The target was Recombinase A from an Acidimicrobiia bacterium.

Target sequence: MTASILKAAPDGPAPADVAALPVHPGRVIGLEGPTGSGLTRIGLSMLSAASASRQVVVDVRGWLCPLAAWEVGIDPDHLTVVRCDDAHQWSRVLAVLLDGVKAIYAEVPRGVGEGLLRRLGAKARARNATVILNPLAGRVPSGMAFLRVRAVRVEWAGAQEGHGSLGGRTLVVELSGKGAAGRYQVVEVEDDGARPVRVVSRLVTPQIGRSVG

Starting nanobody, numbered sequentially: QVQLVESGGSLVQPGGSLRLSCAASGRSISDFDVGWFRQAPGKEREFVAAIQSNDGSANYADSAKGRFTLSRDNTKNTVYLQMNSLKPDDTAVYYCAAAGLEQSGNVQVYKPYWGQGTQVTVSS

Computed backbone of the complex, before any changes:
Amino acid sequence: MTASILKAAPDGPAPADVAALPVHPGRVIGLEGPTGSGLTRIGLSMLSAASASRQVVVDVRGWLCPLAAWEVGIDPDHLTVVRCDDAHQWSRVLAVLLDGVKAIYAEVPRGVGEGLLRRLGAKARARNATVILNPLAGRVPSGMAFLRVRAVRVEWAGAQEGHGSLGGRTLVVELSGKGAAGRYQVVEVEDDGARPVRVVSRLVTPQIGRSVG
Amino acid sequence: QVQLVESGGSLVQPGGSLRLSCAASGRSISDFDVGWFRQAPGKEREFVAAIQSNDGSANYADSAKGRFTLSRDNTKNTVYLQMNSLKPDDTAVYYCAAAGLEQSGNVQVYKPYWGQGTQVTVSS
């Protein structure tokens, strides 16, 4: 365990009973981090929280299994998974989806330009749709994401579970943007494989002091 | 197209066991991610367990862990849910769902295929 993943003392962080990452209608949420860092689980959990009626997943890598959405509580009848790996086709698919869908989790393929992403973000806001973006290269353009979620590391819960499988994992993520109240936050998110990820601790750094100097 | 037929649901006593079957026809069950869902009276349908097509790994809801076991038999084109230590709270209609790849215009989409459901009742 490194110092960057230590939980704050009980008297410092926000209450652990805040179980979900923040989601606001009409906002773009940008995920960032390497493959295997848990971003898909985070994105699908946020998608589940964003709408109860229709959820769309845009799968670029071809690796996403509908089962992953089922595990976080998305009903199969509410879910559409669209596989689309071409940047030109992807942009048309997203534009069409935003005409009728209020909750989208999308991987973003390479080759999608910043100007196009900003136009899609403007449409999402106009349609009051929540769009969770996971770019396969780079990150969501500066100022576009209401909330940024950056994966830092993954820690696995050990054999203390005792039920024939290992327990879940703890995802260490950094939150920033207006959706994090303009503050840099380091949170630990539990992923037990059987339900939406849950925030289990939060450390809010004194980022206000950063402006002095 | 794939058609799914669930079977094995019945009335059992608390602590009893049942084995549900989801038999597929039209296509191989191994081409699909297959899940079991259940819906109790007055409740929303909920996830119970699922098995991935690619490696056969299974995941379980908290309510099922340690009591239910999912397996796949490709020679019978069937997925089984073994339910042990049944509780009254397990009373529900159990549905099998399979998700496969379909062409829709110039993209590919996953859509669910459902069975008709099988009733499980756990009461003394």
């Amino acid at each position: 365990m490194t110092a960057s993943i230590l939980k704050a003392a009980p008297d410092g962080p926000a209450p652990a009973d805040v179980a979900a990452l923040p989601v606001h209608p009409g906002r773009v949420i940008g995920l960032e981090g390497p493959t295997g860092s848990g971003l898909t689980r985070i994105g699908l959990s946020m998608l589940s929280a964003a709408s109860a009626s229709r959820q769309v997943v845009v799968d670029v890598r071809g690796w996403l299994c509908p089962l992953a959405a089922w595990e976080v509580g998305i009903d199969p009848d509410h879910l559409t998974v669209v596989r689309c790996d071409d940047a030109h086709q992807w942009s048309r698919v997203l534009a069409v989806l935003l005409d009728g869908v209020k909750a989208i989790y999308a991987e973003v393929p390479r080759g999608v330009g910043e100007g196009l992403l900003r136009r899609l973000g403007a449409k999402a806001r106009a349609r009051n749709a929540t769009v969770i973006l996971n770019p396969l290269a780079g990150r969501v353009p500066s100022g576009m994401a209401f909330l940024r979620v950056r994966a830092v590391r993954v820690e696995w819960a050990g054999a203390q579970e005792g039920h024939g499988s290992l327990g879940g994992r703890t995802l260490v993520v950094e939150l920033s943007g207006k959706g994090a109240a303009g503050r840099y936050q380091v949170v630990e998110v539990e992923d037990d494989g059987a339900r939406p990820v849950r925030v289990v601790s939060r450390l809010v750094t004194p980022q206000i002091g950063r402006s002095v100097g | 197209q794939v058609q799914l037929v669930e079977s094995g649901g019945s009335l059992v006593q608390p602590g009893g066991s049942l084995r549900l079957s989801c038999a597929a026809s039209g296509r191989s069950i191994s081409d699909f991610d297959v899940g079991w869902f259940r819906q109790a009276p007055g409740k929303e349908r909920e996830f119970v367990a699922a098995i991935q097509s690619n490696d056969g790994s299974a995941n379980y809801a908290d309510s099922a862990k340690g009591r239910f076991t999912l397996s796949r038999d490709n020679t019978k084109n069937t997925v089984y849910l073994q339910m042990n230590s049944l509780k009254p709270d397990d009373t529900a209609v159990y549905y099998c769902a399979a998700a496969g790849l379909e062409q829709s215009g110039n993209v590919q989409v996953y859509k669910p295929y459902w069975g008709q459901g099988t009733q499980v009742t756990v009461s003394s």

All structures and changes in binding described here were computed, not measured.

Ala50→Leu was predicted to bind far more weakly than the starting design, our first template. The small alanine in CDR2 had nestled against the target's Leu67 and Trp70. The mutant could not be placed reliably, which suggested there was too little room for leucine.

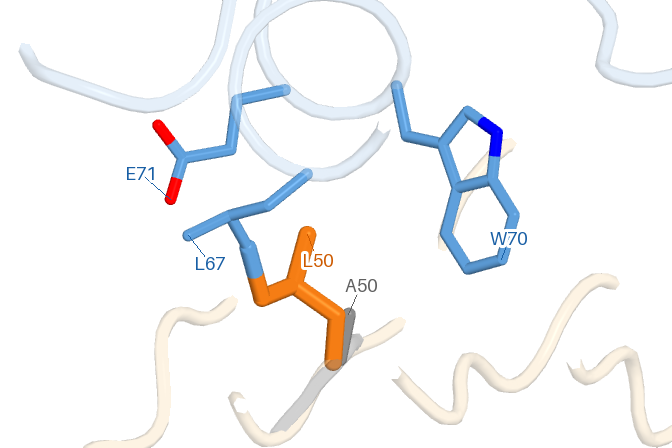
Ala50→Leu beside the target's Leu67, Trp70 and Glu71, with the old side chain gray, the new one orange and target residues blue. These views use one predicted model apiece and draw its polar contacts as dashes; the text goes by what most predictions agree on, which may be fewer bonds.

Against the target, the mutant with Gln52→Arg and Gln108→Trp was predicted to perform on a par with the template. Arginine only grazed the target's Cys65, which glutamine had rested against. Position 108, in CDR3, kept its backbone hydrogen bond to the target's Arg83, a bond that needs no particular side chain.

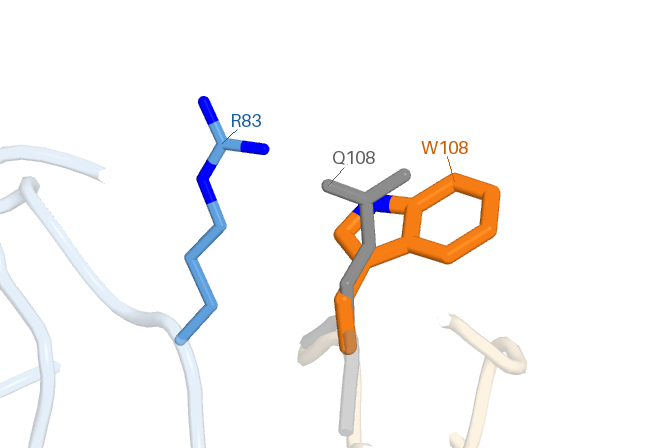
Gln108→Trp near the target's Arg83.

With Asp33→Arg and Asn59→Asp, the modelled complex bound much less tightly. Position 33, in CDR1, lost its contact with the target's Cys65. In CDR2, Asn59 had hydrogen-bonded to the target's Glu71, whereas aspartate put one negative charge beside another. Either change could have been responsible.

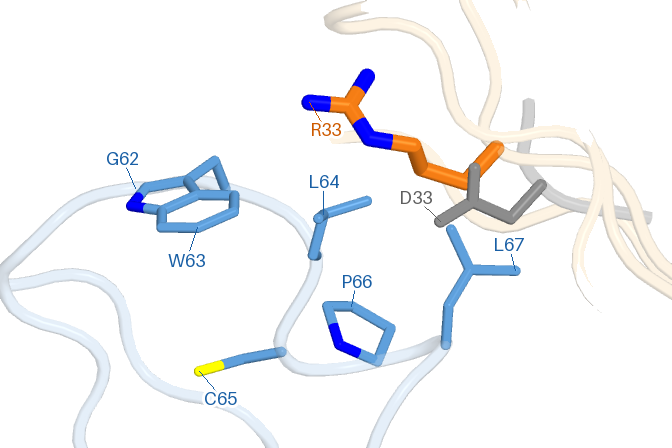
Asp33→Arg near the target's Cys65, Pro66 and Leu67.

The binder bearing Gly35→Met was expected to stick far worse than the template. Gly35 lay just within reach of the target's Trp70, and the mutant had no dependable docking position. A long side chain probably took up space that the tryptophan needed.

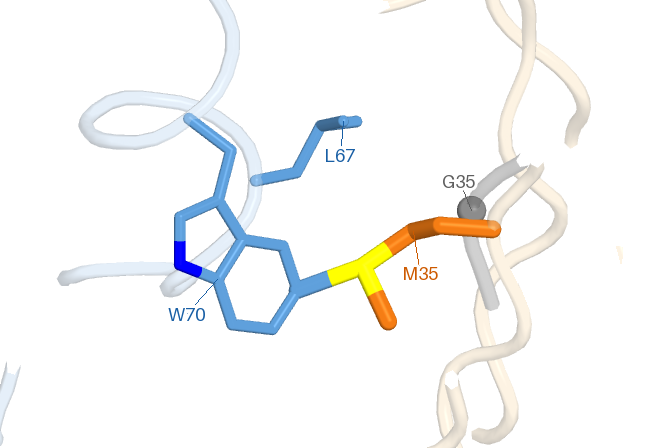
Gly35→Met beside the target's Leu67 and Trp70.

The Pro112→Thr mutant was likely to bind much more avidly, and became the template. This CDR3 position loosened its contact with the target's Pro76, while the binder's Leu101 reached the target's Arg83. That new contact had also appeared in mutants that did not improve, so it could hardly explain the gain. Removing proline's rigid ring may have let the loop settle differently.

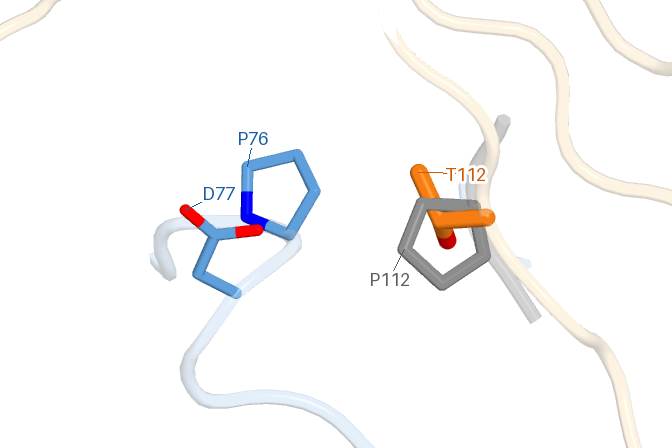
Pro112→Thr near the target's Pro76 and Asp77.

Following Gly35→Ser, Asn59→Leu, Ala99→Met and Asn106→Phe, predicted binding was severely impaired. Phe106 gained contacts with the target's Gln89, Arg92 and Val93, but Leu59 gave up the hydrogen bond to its Glu71. Ser35 and Met99 kept their predecessors' partners, while the binder's Ala50 slipped off the target's Trp70. No single change could be blamed.

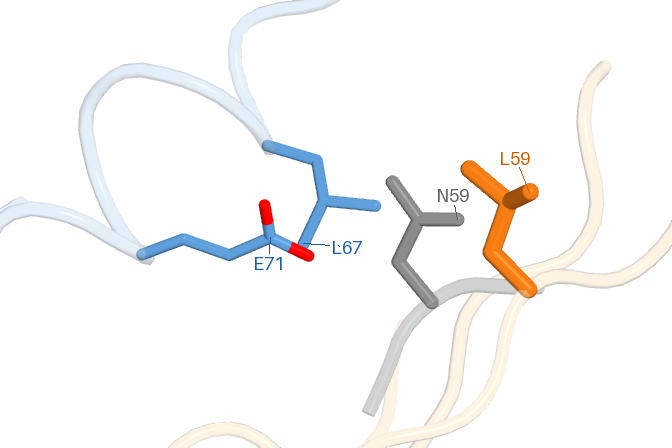
Asn59→Leu beside the target's Leu67 and Glu71.

Combining Ala50→Val, Ala99→Met, Asn106→Ser and Tyr110→Phe gave far weaker predicted binding than the template, with no trustworthy model of the complex. Valine may have crowded the target's Leu67 and Trp70, as leucine seemed to. Phenylalanine also lacked the hydroxyl of Tyr110, which had hydrogen-bonded to the target's Arg83.

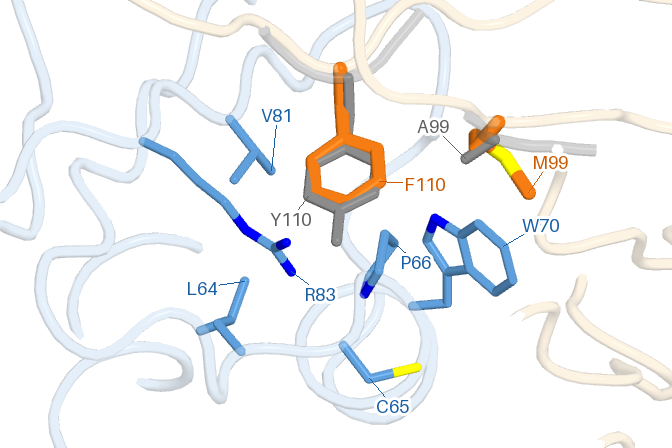
Tyr110→Phe and Ala99→Met among the target's Pro66, Trp70, Val81 and Arg83.

The Asn106→Gly form was predicted to perform about as well as the template. Asparagine had only brushed the target's Gln89, and glycine made a backbone hydrogen bond to it. The side chain at this CDR3 position appeared dispensable.

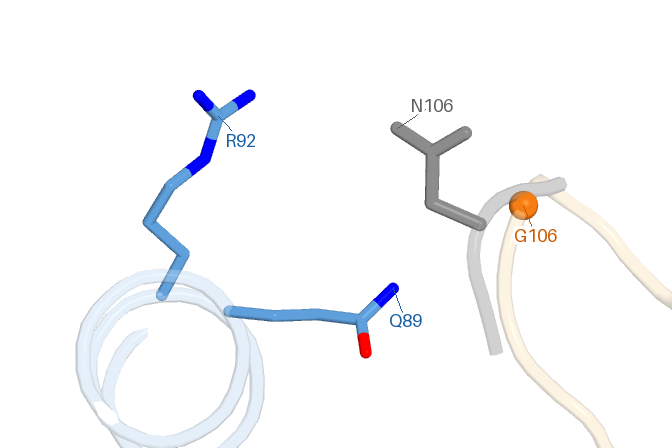
Asn106→Gly near the target's Gln89 and Arg92.

With Ala99→Ile, Asn106→Gln, Val109→Glu and Thr112→Val, the complex was computed to bind far less tightly, and its arrangement was uncertain. Ala99 had sat against the target's Pro66 and Trp70, where branched isoleucine might fit poorly. The other three positions had made only glancing contacts, but could have affected the shape of CDR3.

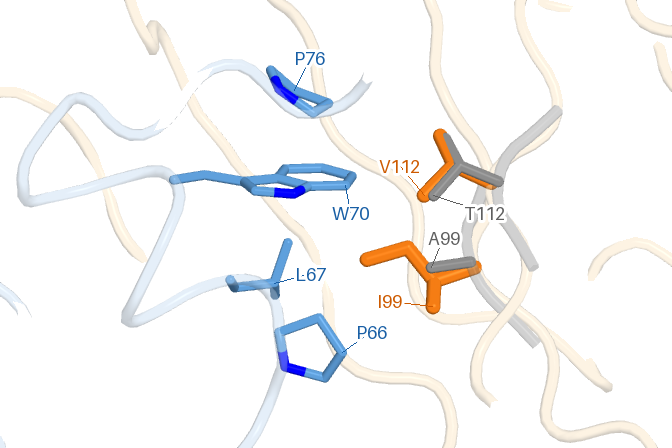
Ala99→Ile and Thr112→Val near the target's Pro66, Trp70 and Pro76.

The binder carrying Leu101→Pro and Thr112→Ser was expected to stick much worse than the template. Serine moved up against the target's Pro76, but position 101 lost its hold on Arg83 and found no lasting replacement. Proline may also have bent CDR3 unfavorably.

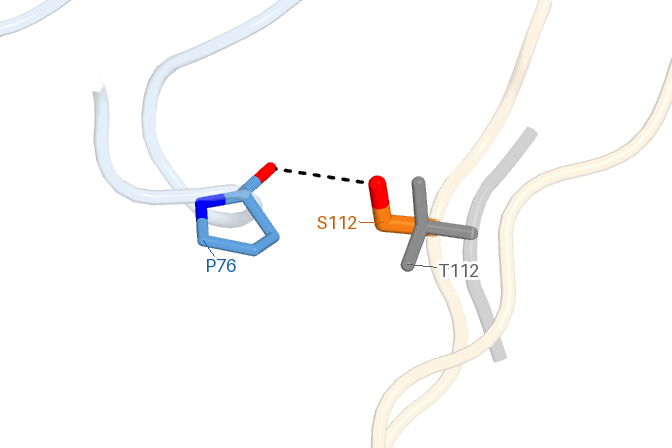
Thr112→Ser beside the target's Pro76.

The mutant with Ile51→Ser, Leu101→Trp, Val109→Ala and Tyr110→Phe was likely to bind far less avidly, and no convincing complex emerged. Ile51 and Val109 had hardly met the target, so shrinking them may have disturbed the nanobody itself. The other two changes altered side chains that had contacted the target's Arg83.

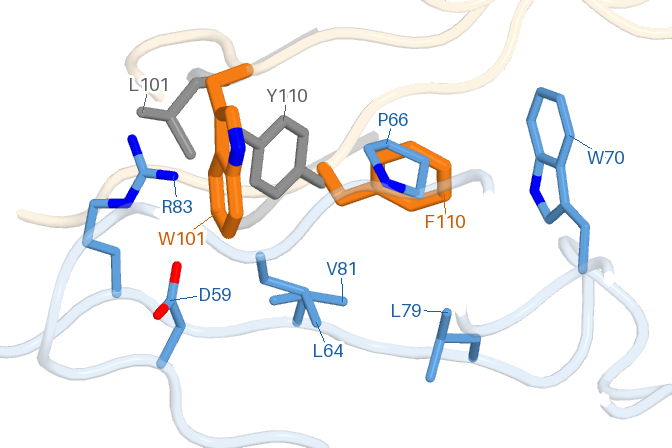
Tyr110→Phe and Leu101→Trp near the target's Pro66, Val81 and Arg83.

Following Gln108→Trp and Tyr110→Ser, the complex showed improved predicted binding, and this mutant became the template. Both positions kept their backbone bonds to the target's strand, at Arg83 and Val81 respectively. Serine gave up tyrosine's contacts with the target's Pro66 and Arg83 but added a hydrogen bond to the Val81 backbone. The binder's Leu101 now reached that valine too, and its Asp33 bonded to the backbone of the target's Leu67. Trp108 had shown no benefit in its earlier pairing, which hinted that the smaller serine allowed a closer fit, though it was never tested alone.

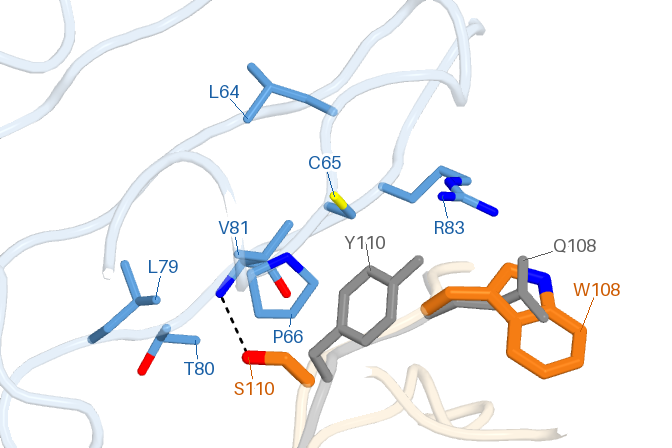
Tyr110→Ser and Gln108→Trp along the target's Thr80, Val81 and Arg83.

Ala99→Met with Asn106→Ser was predicted to be equivalent to the template. Methionine kept alanine's contacts and extended to the target's Leu79, and serine hydrogen-bonded to its Gln89. The binder's Asp33, however, lost its bond to the target's Leu67, perhaps offsetting these additions.

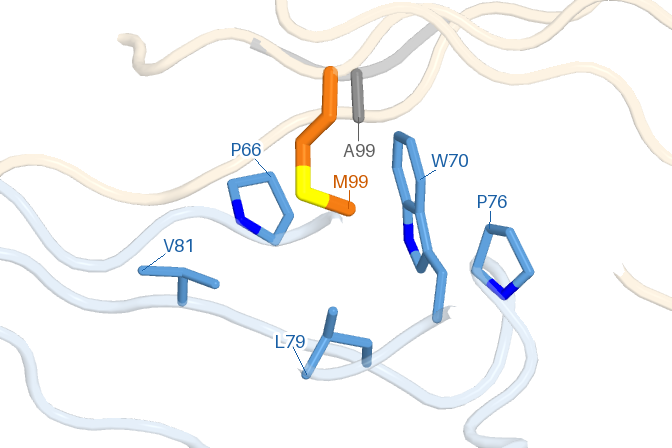
Ala99→Met among the target's Pro66, Trp70 and Leu79.

The form with Gly35→Tyr and Ala97→Tyr was predicted to perform far worse, and could not be docked with any certainty. Both original residues were tiny and lay at the edge of the target's Trp70. Two aromatic rings probably overfilled that space.

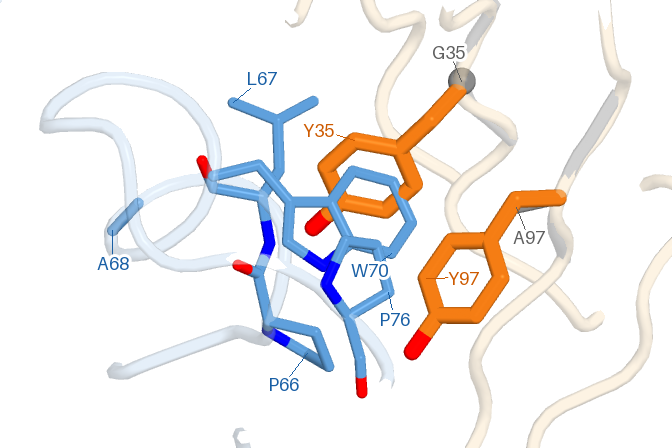
Gly35→Tyr and Ala97→Tyr, laid onto the template's pose, near the target's Leu67, Trp70 and Pro76.

With Gln52→Arg alone, the modelled complex bound about as tightly as the template. Arginine kept the contact with the target's Cys65 and added one with Leu67, but neither neighbor offered a partner for its charge.

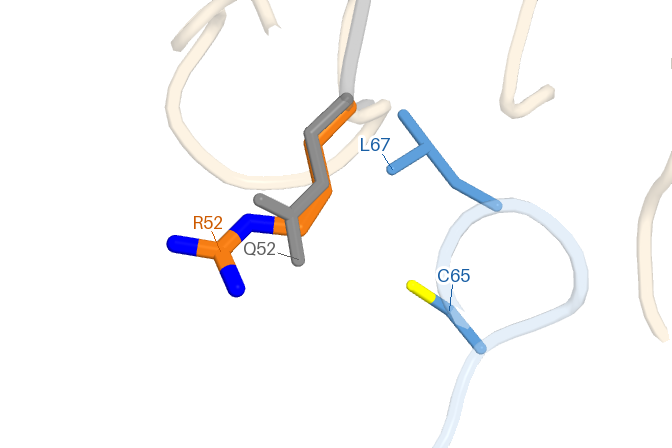
Gln52→Arg beside the target's Cys65 and Leu67.

The binder bearing Gln52→Arg, Asn59→Pro, Leu101→Phe and Val107→Ile was expected to stick better, and became the template. Phenylalanine added the target's Pro66 to leucine's contacts with Val81 and Arg83. Isoleucine reached beyond the target's Val82 and Cys84 to Val93. Proline lay against its Leu67 and Glu71 without asparagine's hydrogen bond, so that bond was evidently not essential. Since Arg52 had been neutral alone, fuller hydrophobic contact from the other changes was a plausible explanation.

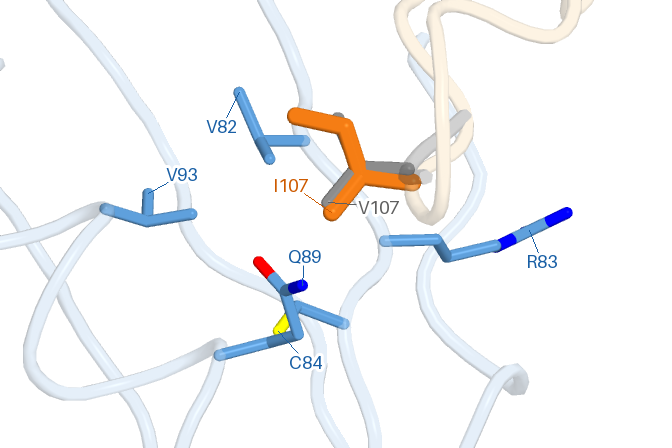
Val107→Ile among the target's Val82, Cys84 and Val93.

The mutant with Ala50→Thr and Pro59→Lys was likely to bind about as well as the template. Threonine hydrogen-bonded to the target's Glu71, and lysine formed a salt bridge with it. However, the binder's Asp33, Phe47 and position 50 all lost touch with the target's Trp70, possibly cancelling the polar gains. Position 50 could thus accept threonine here, although it is about the size of valine.

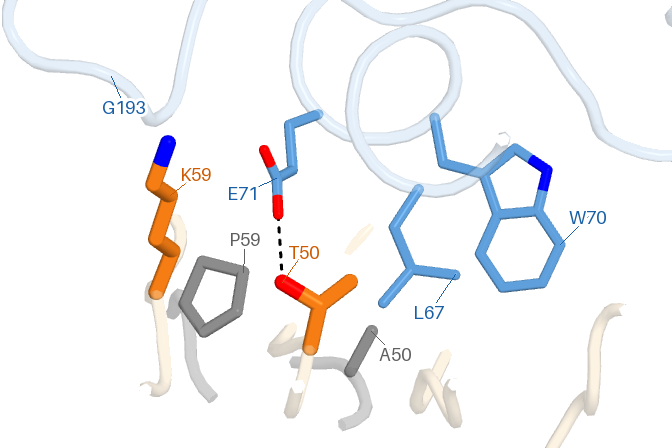
Ala50→Thr and Pro59→Lys near the target's Leu67, Trp70 and Glu71.

Following Arg52→Leu, Phe101→Trp, Val109→Phe and Ser110→Asp, predicted binding fell sharply. Leu52 shifted from the target's Cys65 to Leu67, Trp101 kept the same partners, and Phe109 met the target's Val82. Asp110 retained serine's hydrogen bonds but placed a charge against the target's nonpolar Pro66 and Val81, which may have been costly. The binder's Asp33 also lost its contacts with the target's Leu67 and Trp70.

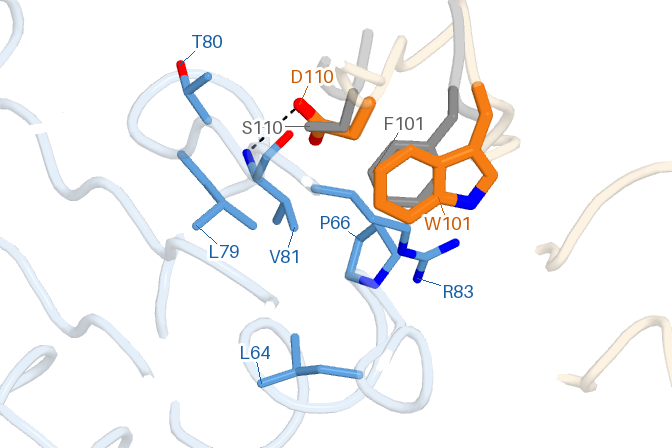
Ser110→Asp and Phe101→Trp near the target's Pro66, Val81 and Arg83.

The best design overall carried Gln52→Arg, Asn59→Pro, Leu101→Phe, Val107→Ile, Gln108→Trp, Tyr110→Ser and Pro112→Thr. It was predicted to bind far better than the start, with a confidently modelled interface.

Final sequence: QVQLVESGGSLVQPGGSLRLSCAASGRSISDFDVGWFRQAPGKEREFVAAIRSNDGSAPYADSAKGRFTLSRDNTKNTVYLQMNSLKPDDTAVYYCAAAGFEQSGNIWVSKTYWGQGTQVTVSS

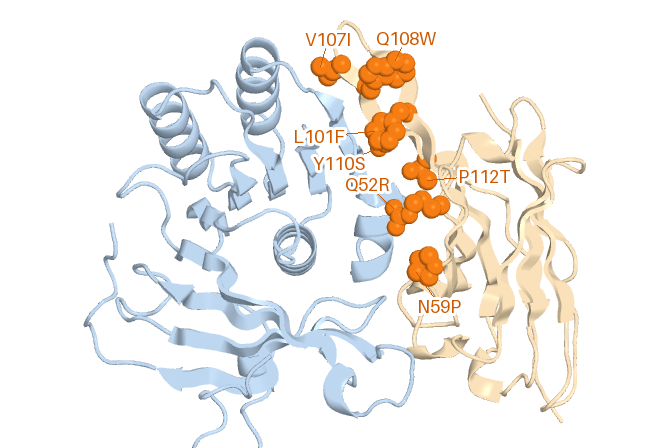
The final complex, with the target pale blue, the binder pale orange and the changed side chains as orange spheres.

The predictions favored a binder that left room for the target's Pro66, Leu67 and Trp70. That meant glycine at 35 and small residues at 50 and probably 97, with Phe37 and Phe47 flanking the tryptophan and Asp33 bonding to the Leu67 backbone. Position 99 accepted alanine or methionine.

Along the target's strand from Val81 to Cys84, the favored design used backbone hydrogen bonds from positions 108 and 110, a small neutral serine at 110, and hydrophobic side chains at 101 and 107. Threonine in place of Pro112 was the clearest single predicted gain, while positions 52 and 106 tolerated some variety. Framework contacts were never changed, but persisted from start to finish: Arg45 with the target's Asp75 and Asp77, Asp62 with its Arg195, and Trp114 with its Pro76 and Asp77.

Above all, the predictions argued against bulk at 35 and 50. Less certainly, because they came with other changes, they disfavored aspartate at 59 or 110 and proline at 101.